The target was tetrahydromethanopterin S-methyltransferase subunit A 1, from Archaea.

Target sequence: MAEEYYPWGGEFTACSPNGYVGVVLLNIQYTPPESVAIYGRLKTENIGIEKIVANTISNPHIRFLVVCGDDIRGHRSGSSLLALHKNGIDGNHRIIGAPGAIPYIENLKEGAIKRFQVQLNIVDLIGEKEKEKIDKIIADCTKTSPSSFGDPYIAIRIKPETTVNLADKRALHSKIVINYMGKVEKRGV

Starting minibinder sequence: MDFDDDGELDLEWFEREYEEIGAKYSYDDLDDPNFPPEERERLIFLYRYYLRLYRVLNGLEVV

Co-folded model of the target and the binder:
């Protein structure tokens, strides 16, 4: 069911496949209503942002992206996501105007970023942690009943069968991903 | 800082460098305006190299 959309696996919850709203959780304790399409945490201003872009544009029903909770110092991933939507990337693949420390988009083509910019309307609730206010904003977005943007946009594919060497590389990848996502690991440990 | 030999990533060298920098600096240090520019460039290089390595480790194809 979630596999029909959302080609980039991760720590997210797929809800209503025809939902109009995606929810990005920064530093917040909040569970969105099941009427949203998808929700999940954004931890990093690089891979985390790429996952959000790739997954949201794969489902053209998603027309609003609500970003809520406290941004995290160093990563500033919420603000970097907003900067990506507003400004795109430069010739060196850096998110223009992003305050995050390593705000580079290495694994998406510019076409995916442009699709993200036109498909999604960002709702900036950075700093907002109050459930009632967030619920109300989600409800207001849902009531607009926006039309689907068009066809799914597939930005990436995962090819598990081409990863025969994963036993050795997974051990290294788990170590590196944990270390590179390490700001997350240092906090989650 | 170009470590490539025959175009292959030396994962043991990369992992060692990555661990060394992680032990010396935190992500919060990158917000420090006094953070050494050359170390910032090296750290950014290593992180960006990992972001490309991510494709190989996860079987990710950019469409």
């Amino acid at each position: 069911m979630a596999e029909e959309y959302y080609p980039w696996g991760g720590e997210f919850t797929a809800c209503s496949p025809n939902g109009y709203v995606g929810v990005v959780l920064l530093n917040i304790q909040y569970t969105p209503p099941e009427s949203v399409a998808i929700y999940g945490r954004l931890k990093t201003e690089n891979i985390g942002i790429e996952k959000i872009v790739a997954n949201t544009i794969s489902n053209p029903h998603i027309r609003f992206l609500v970003v809520c909770g406290d941004d995290i110092r160093g990563h500033r991933s919420g603000s970097s996501l907003l900067a990506l939507h507003k400004n795109g990337i430069d010739g060196n693949h850096r998110i223009i105007g992003a305050p995050g420390a390593i705000p580079y988009i290495e694994n998406l083509k510019e076409g995916a970023i442009k699709r993200f910019q036109v498909q999604l309307n960002i709702v900036d609730l950075i700093g907002e942690k109050e459930k009632e206010k967030i619920d109300k904003i989600i409800a207001d977005c849902t009531k607009t009943s926006p039309s689907s943007f068009g066809d799914p946009y597939i930005a990436i594919r995962i090819k598990p069968e081409t990863t025969v060497n994963l036993a050795d590389k997974r051990a290294l990848h788990s170590k590196i991903v944990i270390n590179y996502m390490g700001k997350v690991e240092k906090r989650g440990v | 800082m170009d470590f490539d030999d025959d175009g292959e990533l030396d994962l043991e060298w990369f992992e060692r460098e990555y661990e060394e920098i992680g032990a010396k600096y935190s992500y919060d240090d990158l917000d420090d305006p006094n953070f050494p520019p050359e170390e910032r460039e090296r750290l950014i290089f290593l992180y960006r190299y990992y972001l490309r390595l991510y494709r190989v480790l996860n079987g990710l194809e950019v469409v």

All structures and effects on binding described here were predicted by computer, and none was measured.

## Step 1: positions 18 and 61

The starting binder, the first reference, received Tyr18Met and Glu61Asp. Tyr18, in helix 2, had grazed target Ile176, while Glu61, in the C-terminal strand, had paired its backbone with target Arg157 and formed salt bridges to Arg157 and Lys159. The calculation favored the pair, and this design became the reference.

In a shifted pose, Met18 packed against target Ile178 and Val184, and binder Tyr47 also reached Ile178. Asp61 kept the backbone pairing but lost the salt bridges. Flexible, nonpolar methionine plausibly suited this aliphatic patch better than tyrosine, although the substitutions were not tested separately.

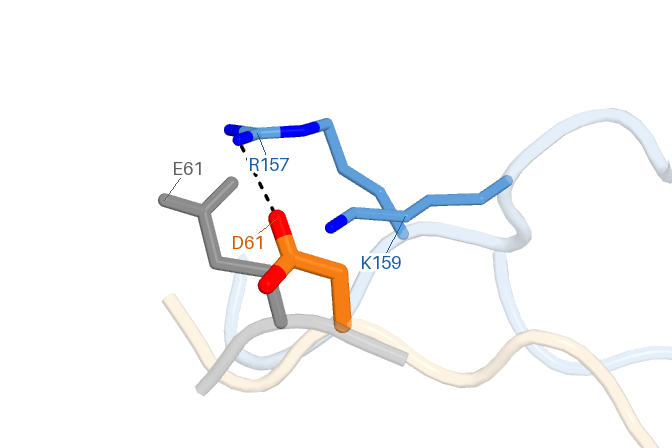
Glu61Asp beside target Arg157 and Lys159, with the old side chain in gray, the new one in orange and target residues in blue. Throughout, dashed lines are the polar contacts of just the one model drawn; the text goes by what most predictions agree on, which may be fewer bonds.

## Step 2: positions 7 and 61

Gly7Asp was combined with Asp61Glu. Gly7, in helix 1, had no stable target contact, and Asp61 lay against target Arg157 and Lys159. The calculation showed no real preference, so the reference stayed.

Asp7 remained off the interface, and Glu61 regained a salt bridge to target Lys159. Either acid therefore seemed acceptable at 61, which indirectly pointed to Met18 as the source of the earlier gain.

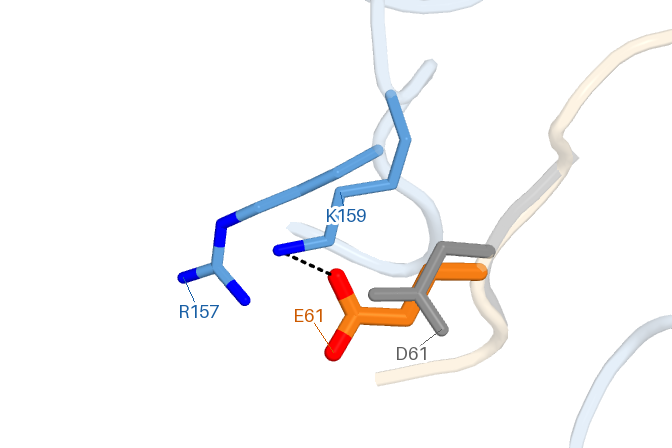
Asp61Glu with target Arg157 and Lys159.

## Step 3: positions 48 and 51

Arg48Ile and Leu51Asn altered helix 4. Arg48 had hydrogen-bonded to target Asn92, packed against Tyr104 and formed a salt bridge with Glu106. Leu51 had rested on target Asn46, Ile47 and Glu106. This variant was disfavored and set aside.

The pose moved, and Ile48 made no lasting contact. Asn51 touched target Glu106 and hydrogen-bonded to Asn107, but left Asn46 and Ile47. Loss of the arginine's polar network, of the leucine's nonpolar packing, or of both probably accounted for the decline.

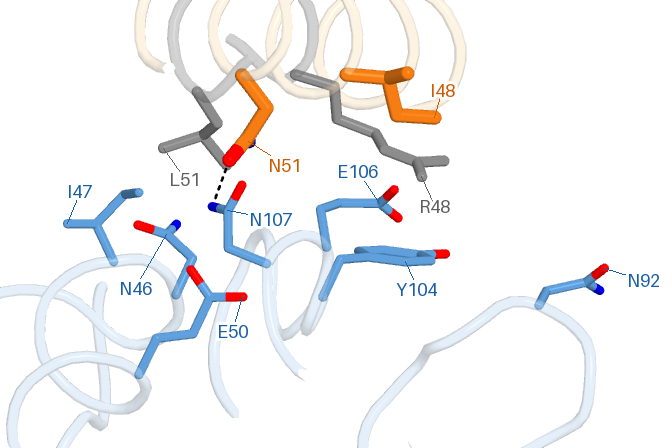
Leu51Asn and Arg48Ile with target Asn46, Ile47, Asn92, Tyr104, Glu106 and Asn107.

## Step 4: positions 27 and 60

Tyr27Phe was paired with Leu60Phe. Tyr27, in helix 3, had hydrogen-bonded to target Glu45 and packed among Gly74, His75, Ala101, Ile102, Met181 and Gly182. Leu60, in the strand, had contacted target Trp8 and Ile156. The calculation strongly disfavored the result, and the reference was kept.

Phe27 retained most of the packing but, lacking a hydroxyl, lost target Glu45. Phe60 still met target Trp8 and exchanged Ile156 for Ile158. The missing hydrogen bond and a poorly fitting ring at 60 were both possible causes.

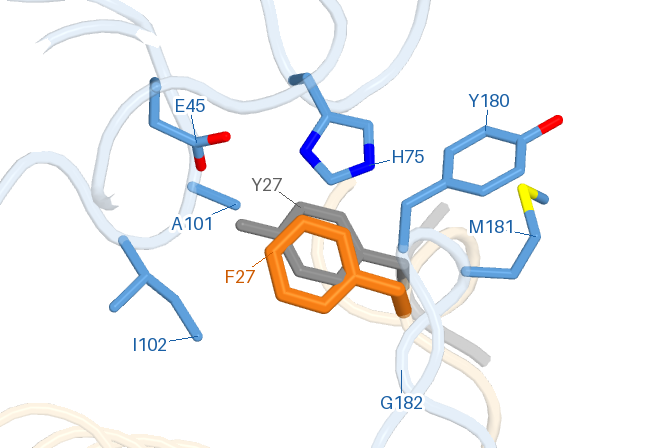
Tyr27Phe with target Glu45, His75, Ala101, Ile102, Met181 and Gly182.

## Step 5: positions 11, 28, 51 and 61

Leu11Ile, Asp28Glu, Leu51Ile and Asp61Glu were made together. Leu11 and Asp28 had only brushed target Ile176 and Arg73, respectively. Leu51 had packed against target Asn46, Ile47 and Glu106, and Asp61 against Arg157 and Lys159. Favored by the calculation, the combination became the reference.

Ile11 had no stable contact, Glu28 grazed target Met181, and Ile51 kept the leucine's partners. Glu61 formed a salt bridge with target Arg157, and binder Tyr50 and Arg55 gained packing on target Ile47 and Ile156, respectively. A subtly better seating of helix 4 may have helped, but no single substitution could be credited.

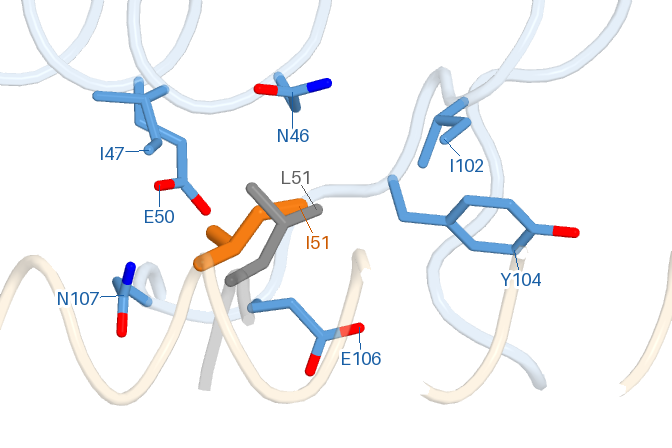
Leu51Ile with target Asn46, Ile47, Glu106 and Asn107.

## Step 6: positions 7, 37 and 39

Gly7Asp, Pro37Glu and Glu39Asp replaced residues in helices 1 and 4 that had no steady contact with the target. They were neither favored nor disfavored, and were not retained.

Asp7 just reached target Lys159, while Glu37 and Asp39 stayed clear. Added negative charge away from the interface apparently mattered little.

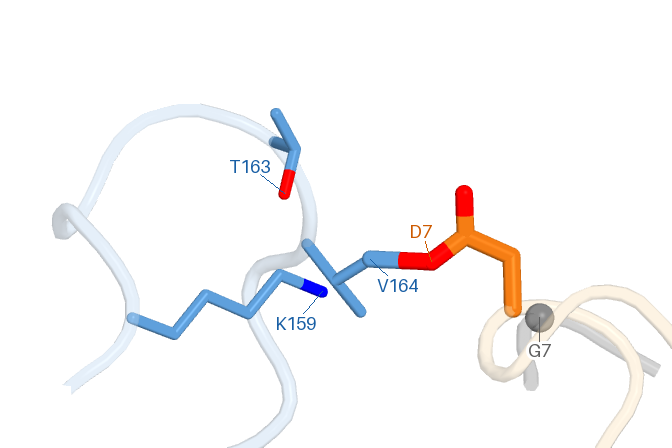
Gly7Asp with target Lys159, Thr163 and Val164.

## Step 7: positions 31 and 39

Asp31Glu accompanied Glu39Asp. Asp31, in helix 3, had hydrogen-bonded to the backbone of target Gly74, whereas Glu39 had no partner. The calculation rated the variant about level with the reference, which remained in place.

Glu31 preserved the bond and added packing on target Gly74, and Asp39 stayed out of contact. This site seemed to accommodate a carboxylate of either length.

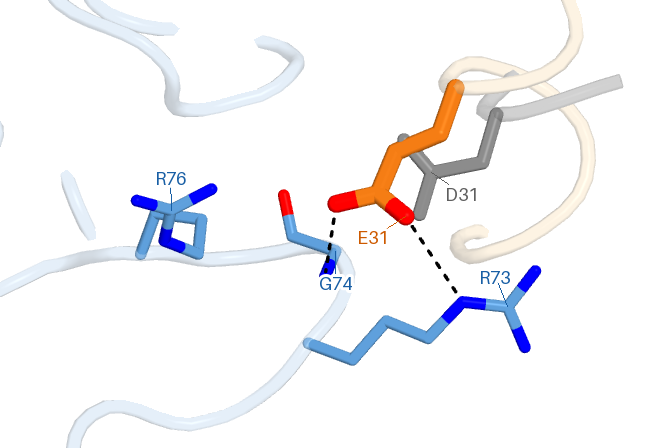
Asp31Glu with target Arg73, Gly74 and Arg76.

## Step 8: positions 44, 48, 51 and 54

Helix 4 received Ile44Gln, Arg48Ala, Ile51Val and Tyr54Phe. Ile44 had packed on target Tyr104, Arg48 had engaged Asn92, Tyr104 and Glu106, and Ile51 had covered Asn46, Ile47 and Glu106. Tyr54 had lain against target Trp8 and Ile47 and hydrogen-bonded to Lys51. The set was heavily disfavored and discarded.

Gln44 hydrogen-bonded to target Tyr104, but Ala48 lost the arginine's network, Val51 kept only Glu106, and Phe54 only Trp8. The pose shifted, and binder Met18 left its hydrophobic patch. Trimming several central side chains probably removed too much packing and hydrogen bonding for the new bond to offset.

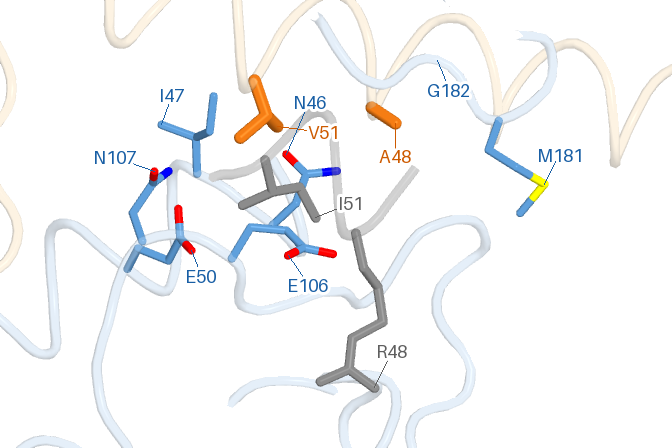
Ile51Val and Arg48Ala with target Asn46, Ile47, Glu106, Asn107 and Gly182.

## Step 9: positions 1, 54, 57 and 60

The substitutions were Met1Leu, Tyr54Thr, Leu57Ile and Leu60Gln. Met1 had no stable partner, and Leu57 had skimmed target Lys169. Tyr54 had contacted target Trp8, Ile47 and Lys51, and Leu60 had packed on Trp8, Ile156 and Ile158. The calculation disfavored this variant by a wide margin, leaving the reference unchanged.

Leu1 met target Glu106 and Ile57 grazed Lys175. Thr54 retained only target Ile47, while Gln60 placed a polar amide among the leucine's hydrophobic partners. Both changes plausibly degraded the packing around Trp8.

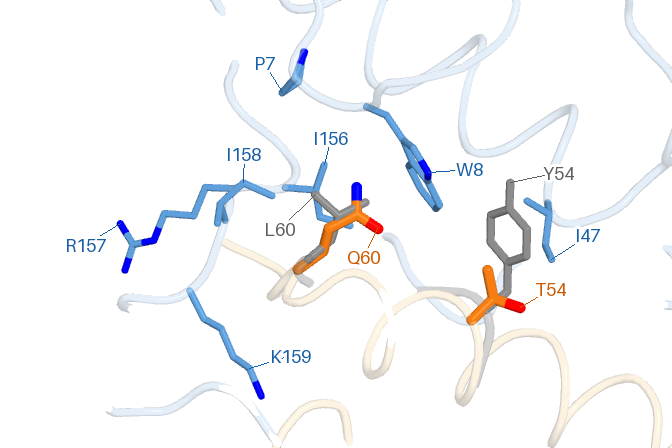
Leu60Gln and Tyr54Thr with target Trp8, Ile47, Ile156 and Ile158.

## Step 10: positions 27, 48 and 62

Tyr27His, Arg48Phe and Val62Leu were introduced. Tyr27 had hydrogen-bonded to target Glu45 and His75 within its pocket, Arg48 had bonded to Asn92 and Glu106, and Val62, in the strand, had packed on Asn107 and Lys109. The design was strongly disfavored and was dropped.

In an altered pose, His27 barely reached target Arg73, Gly74 and His75. Phe48 packed on target Tyr104 and Glu106 without polar bonds, and Leu62 added Leu108. Weakening two anchors together probably let the binder slip.

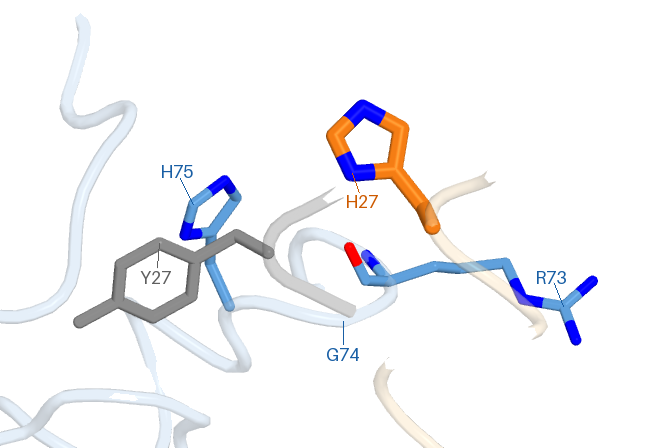
Tyr27His with target Arg73, Gly74 and His75, the old binder being superimposed on the new pose.

## Step 11: positions 27, 48 and 62

Tyr27His and Val62Leu were next combined with Arg48Lys. In the reference, Tyr27 still occupied the pocket by target Glu45, Arg48 bridged Asn92 and Glu106, and Val62 touched Asn107 and Lys109. The calculation disfavored this variant too, though less severely, and the reference stood.

Lys48 reproduced the arginine's contacts, and Leu62 those of the valine. His27 stayed in the pocket and bonded to target Glu45, but not to His75. Because steps 10 and 11 differed only at 48, the comparison supported a cationic hydrogen-bond donor there over an aromatic ring. The remaining deficit could not be assigned to one substitution.

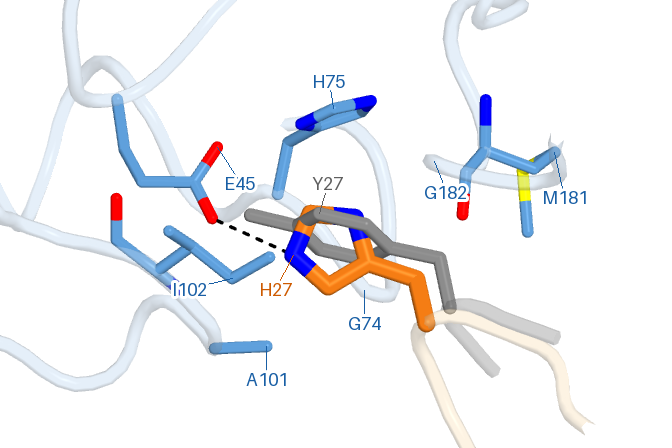
Tyr27His with target Glu45, His75, Ala101, Ile102, Met181 and Gly182.

## Step 12: positions 1, 7 and 37

Met1Pro, Gly7Asp and Pro37Glu affected residues without persistent target contacts. The calculation was essentially indifferent, and the reference was retained.

None of the new residues engaged the target, which probably explained the lack of effect.

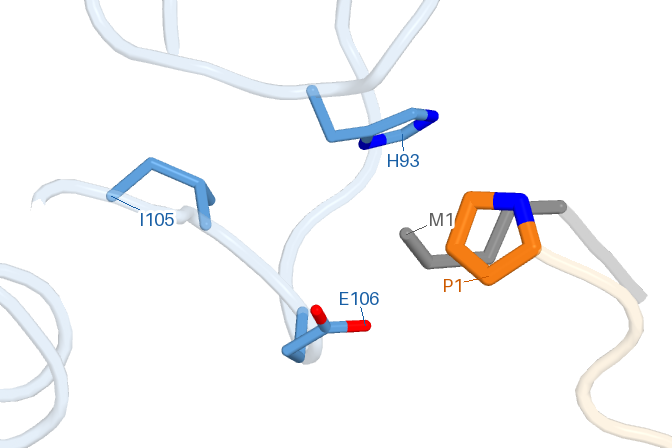
Met1Pro with target His93, Ile105 and Glu106.

## Step 13: positions 3, 7 and 39

Phe3Leu, in helix 1, was tested with Gly7Asp and Glu39Asp. None of the original residues had steadily touched the target. No clear preference emerged, so the reference carried over.

The replacements also stayed off the interface, consistent with tolerance at these positions.

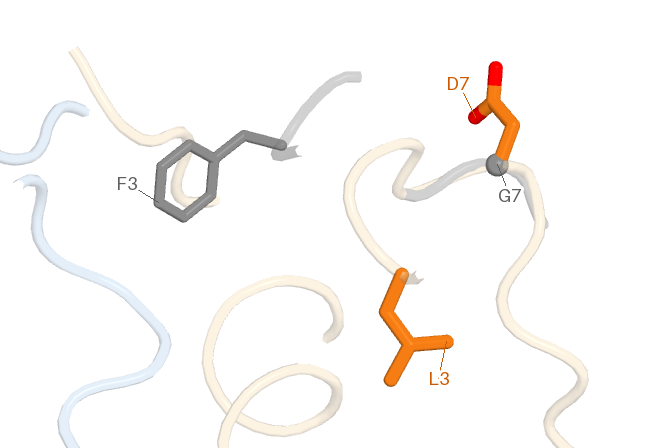
Phe3Leu and Gly7Asp, with the old binder superimposed on the new pose and no target residue near enough to draw.

## Step 14: positions 7, 35 and 60

Gly7Asp was joined by Phe35Met and Leu60Ile. Gly7 and the loop residue Phe35 had no stable contacts, while Leu60 had packed against target Trp8, Ile156 and Ile158. The calculation favored this design, which was adopted as the reference.

Asp7 grazed target Lys159, Met35 made no contact, and Ile60 kept Trp8 and Ile156. Binder Arg52 regained packing on target Glu106. Gly7Asp had appeared in several neutral variants, making the other substitutions likelier contributors. Isoleucine's preference for β-strands offered one explanation, but the contacts alone did not account for the gain.

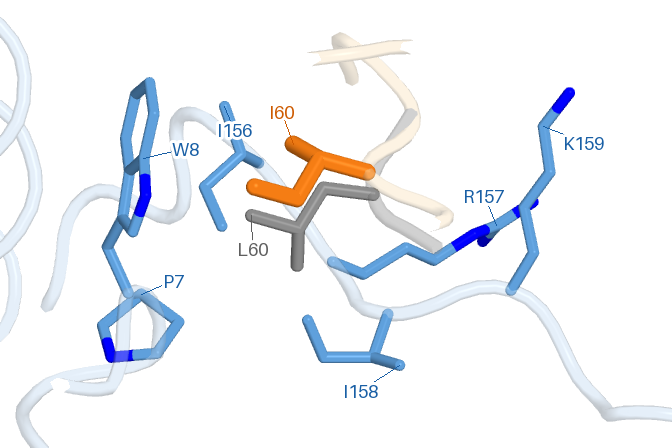
Leu60Ile with target Trp8, Ile156 and Ile158.

## Step 15: positions 47, 56 and 63

Tyr47Ile, Val56Met and Val63Glu were applied. Tyr47, in helix 4, had packed on target Ile102 and Ile178 and hydrogen-bonded to the Gly182 backbone. Val56 had no partner, and the terminal Val63 had lain along target Ile154 to Arg157. The variant was sharply disfavored and was not kept.

Binder Ile47 reached only target Ile102, and Met56 made no contact. Glu63 preserved the valine's contacts and added a salt bridge to target Arg157. Losing the tyrosine's reach and hydroxyl was the likeliest cause, although a charge beside the target's isoleucines may also have been costly.

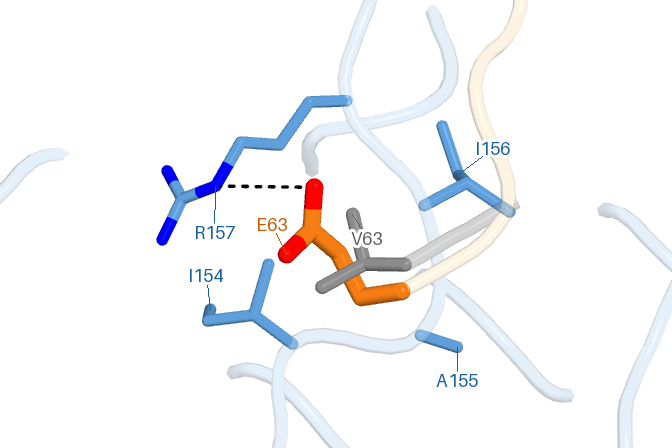
Val63Glu with target Ile154, Ala155, Ile156 and Arg157.

## Step 16: positions 15, 27, 58 and 60

Glu15Phe, Tyr27Asn, Asn58Trp and Ile60Gln were combined. Glu15 had packed on target Ile176, and Asn58 had brushed Ile158. Tyr27 had bonded to target Glu45 and Asn46 from its pocket, and Ile60 had contacted Trp8 and Ile156. The calculation strongly disfavored the combination, and the reference held.

Phe15 spread over target Ala171, Leu172, Lys175 and Ile176, whereas Trp58 only skimmed Val164 and Lys169. Asn27 left the pocket for target Lys183. Gln60 bonded to the backbone of target Pro7 but again put an amide beside Trp8. The vacated pocket and the polarity at 60 probably outweighed any added packing.

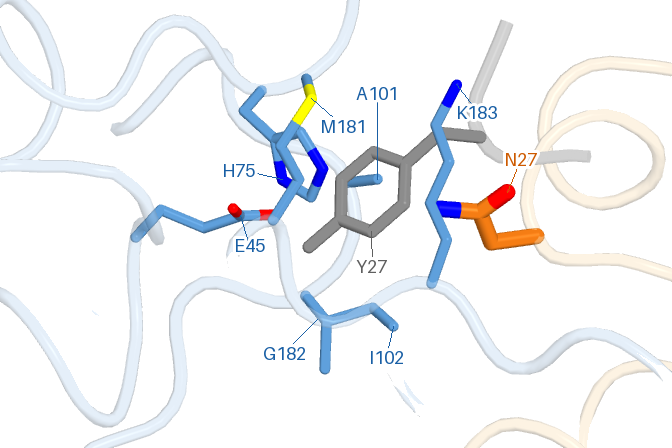
Tyr27Asn with target Glu45, His75, Ala101, Ile102 and Lys183.

## Final design and target preferences

The best design was that of step 14: MDFDDDDELDIEWFEREMEEIGAKYSYEDLDDPNMPPEERERLIFLYRYYIRLYRVLNGIEVV

It carried Gly7Asp, Leu11Ile, Tyr18Met, Asp28Glu, Phe35Met, Leu51Ile and Leu60Ile, with position 61 restored to glutamate. The calculation strongly favored it over the start, and its interface was predicted with confidence.

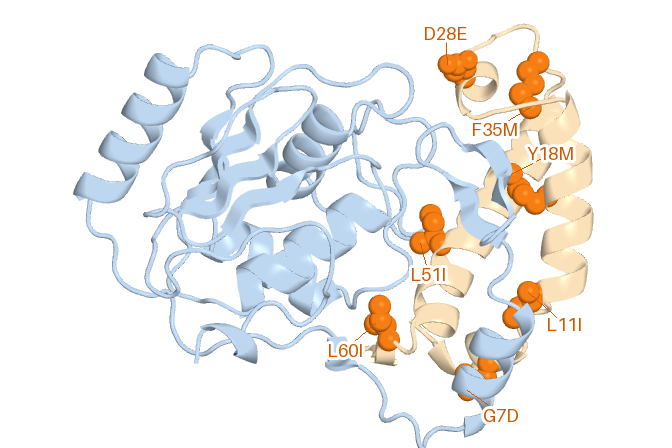
The final complex, with the target in pale blue, the binder in pale orange and side chains differing from the start as orange spheres.

With the caveat that substitutions were always tested in groups, the predictions favored tyrosines that both packed and hydrogen-bonded: binder Tyr27 by target Glu45, Tyr47 by Ile102 and Gly182, and Tyr54 by Trp8 and Lys51. Binder position 48 called for a long cationic side chain, with arginine the best supported, to engage target Asn92 and Glu106. Nonpolar side chains suited binder position 18 (methionine, on target Ile178 and Val184), position 51 (isoleucine or leucine, on Asn46 and Ile47) and position 60 (isoleucine or leucine, on Trp8 and Ile156). The binder's C-terminal residues paired through their backbone with target Ala155, Arg157 and Lys159.

Either acid was tolerated at binder positions 31 and 61, and the changes tried at 3, 7, 37 and 39 appeared to matter little. The predictions argued against replacing the three tyrosines, removing the charge at 48, shrinking 51, or placing glutamine or phenylalanine at 60.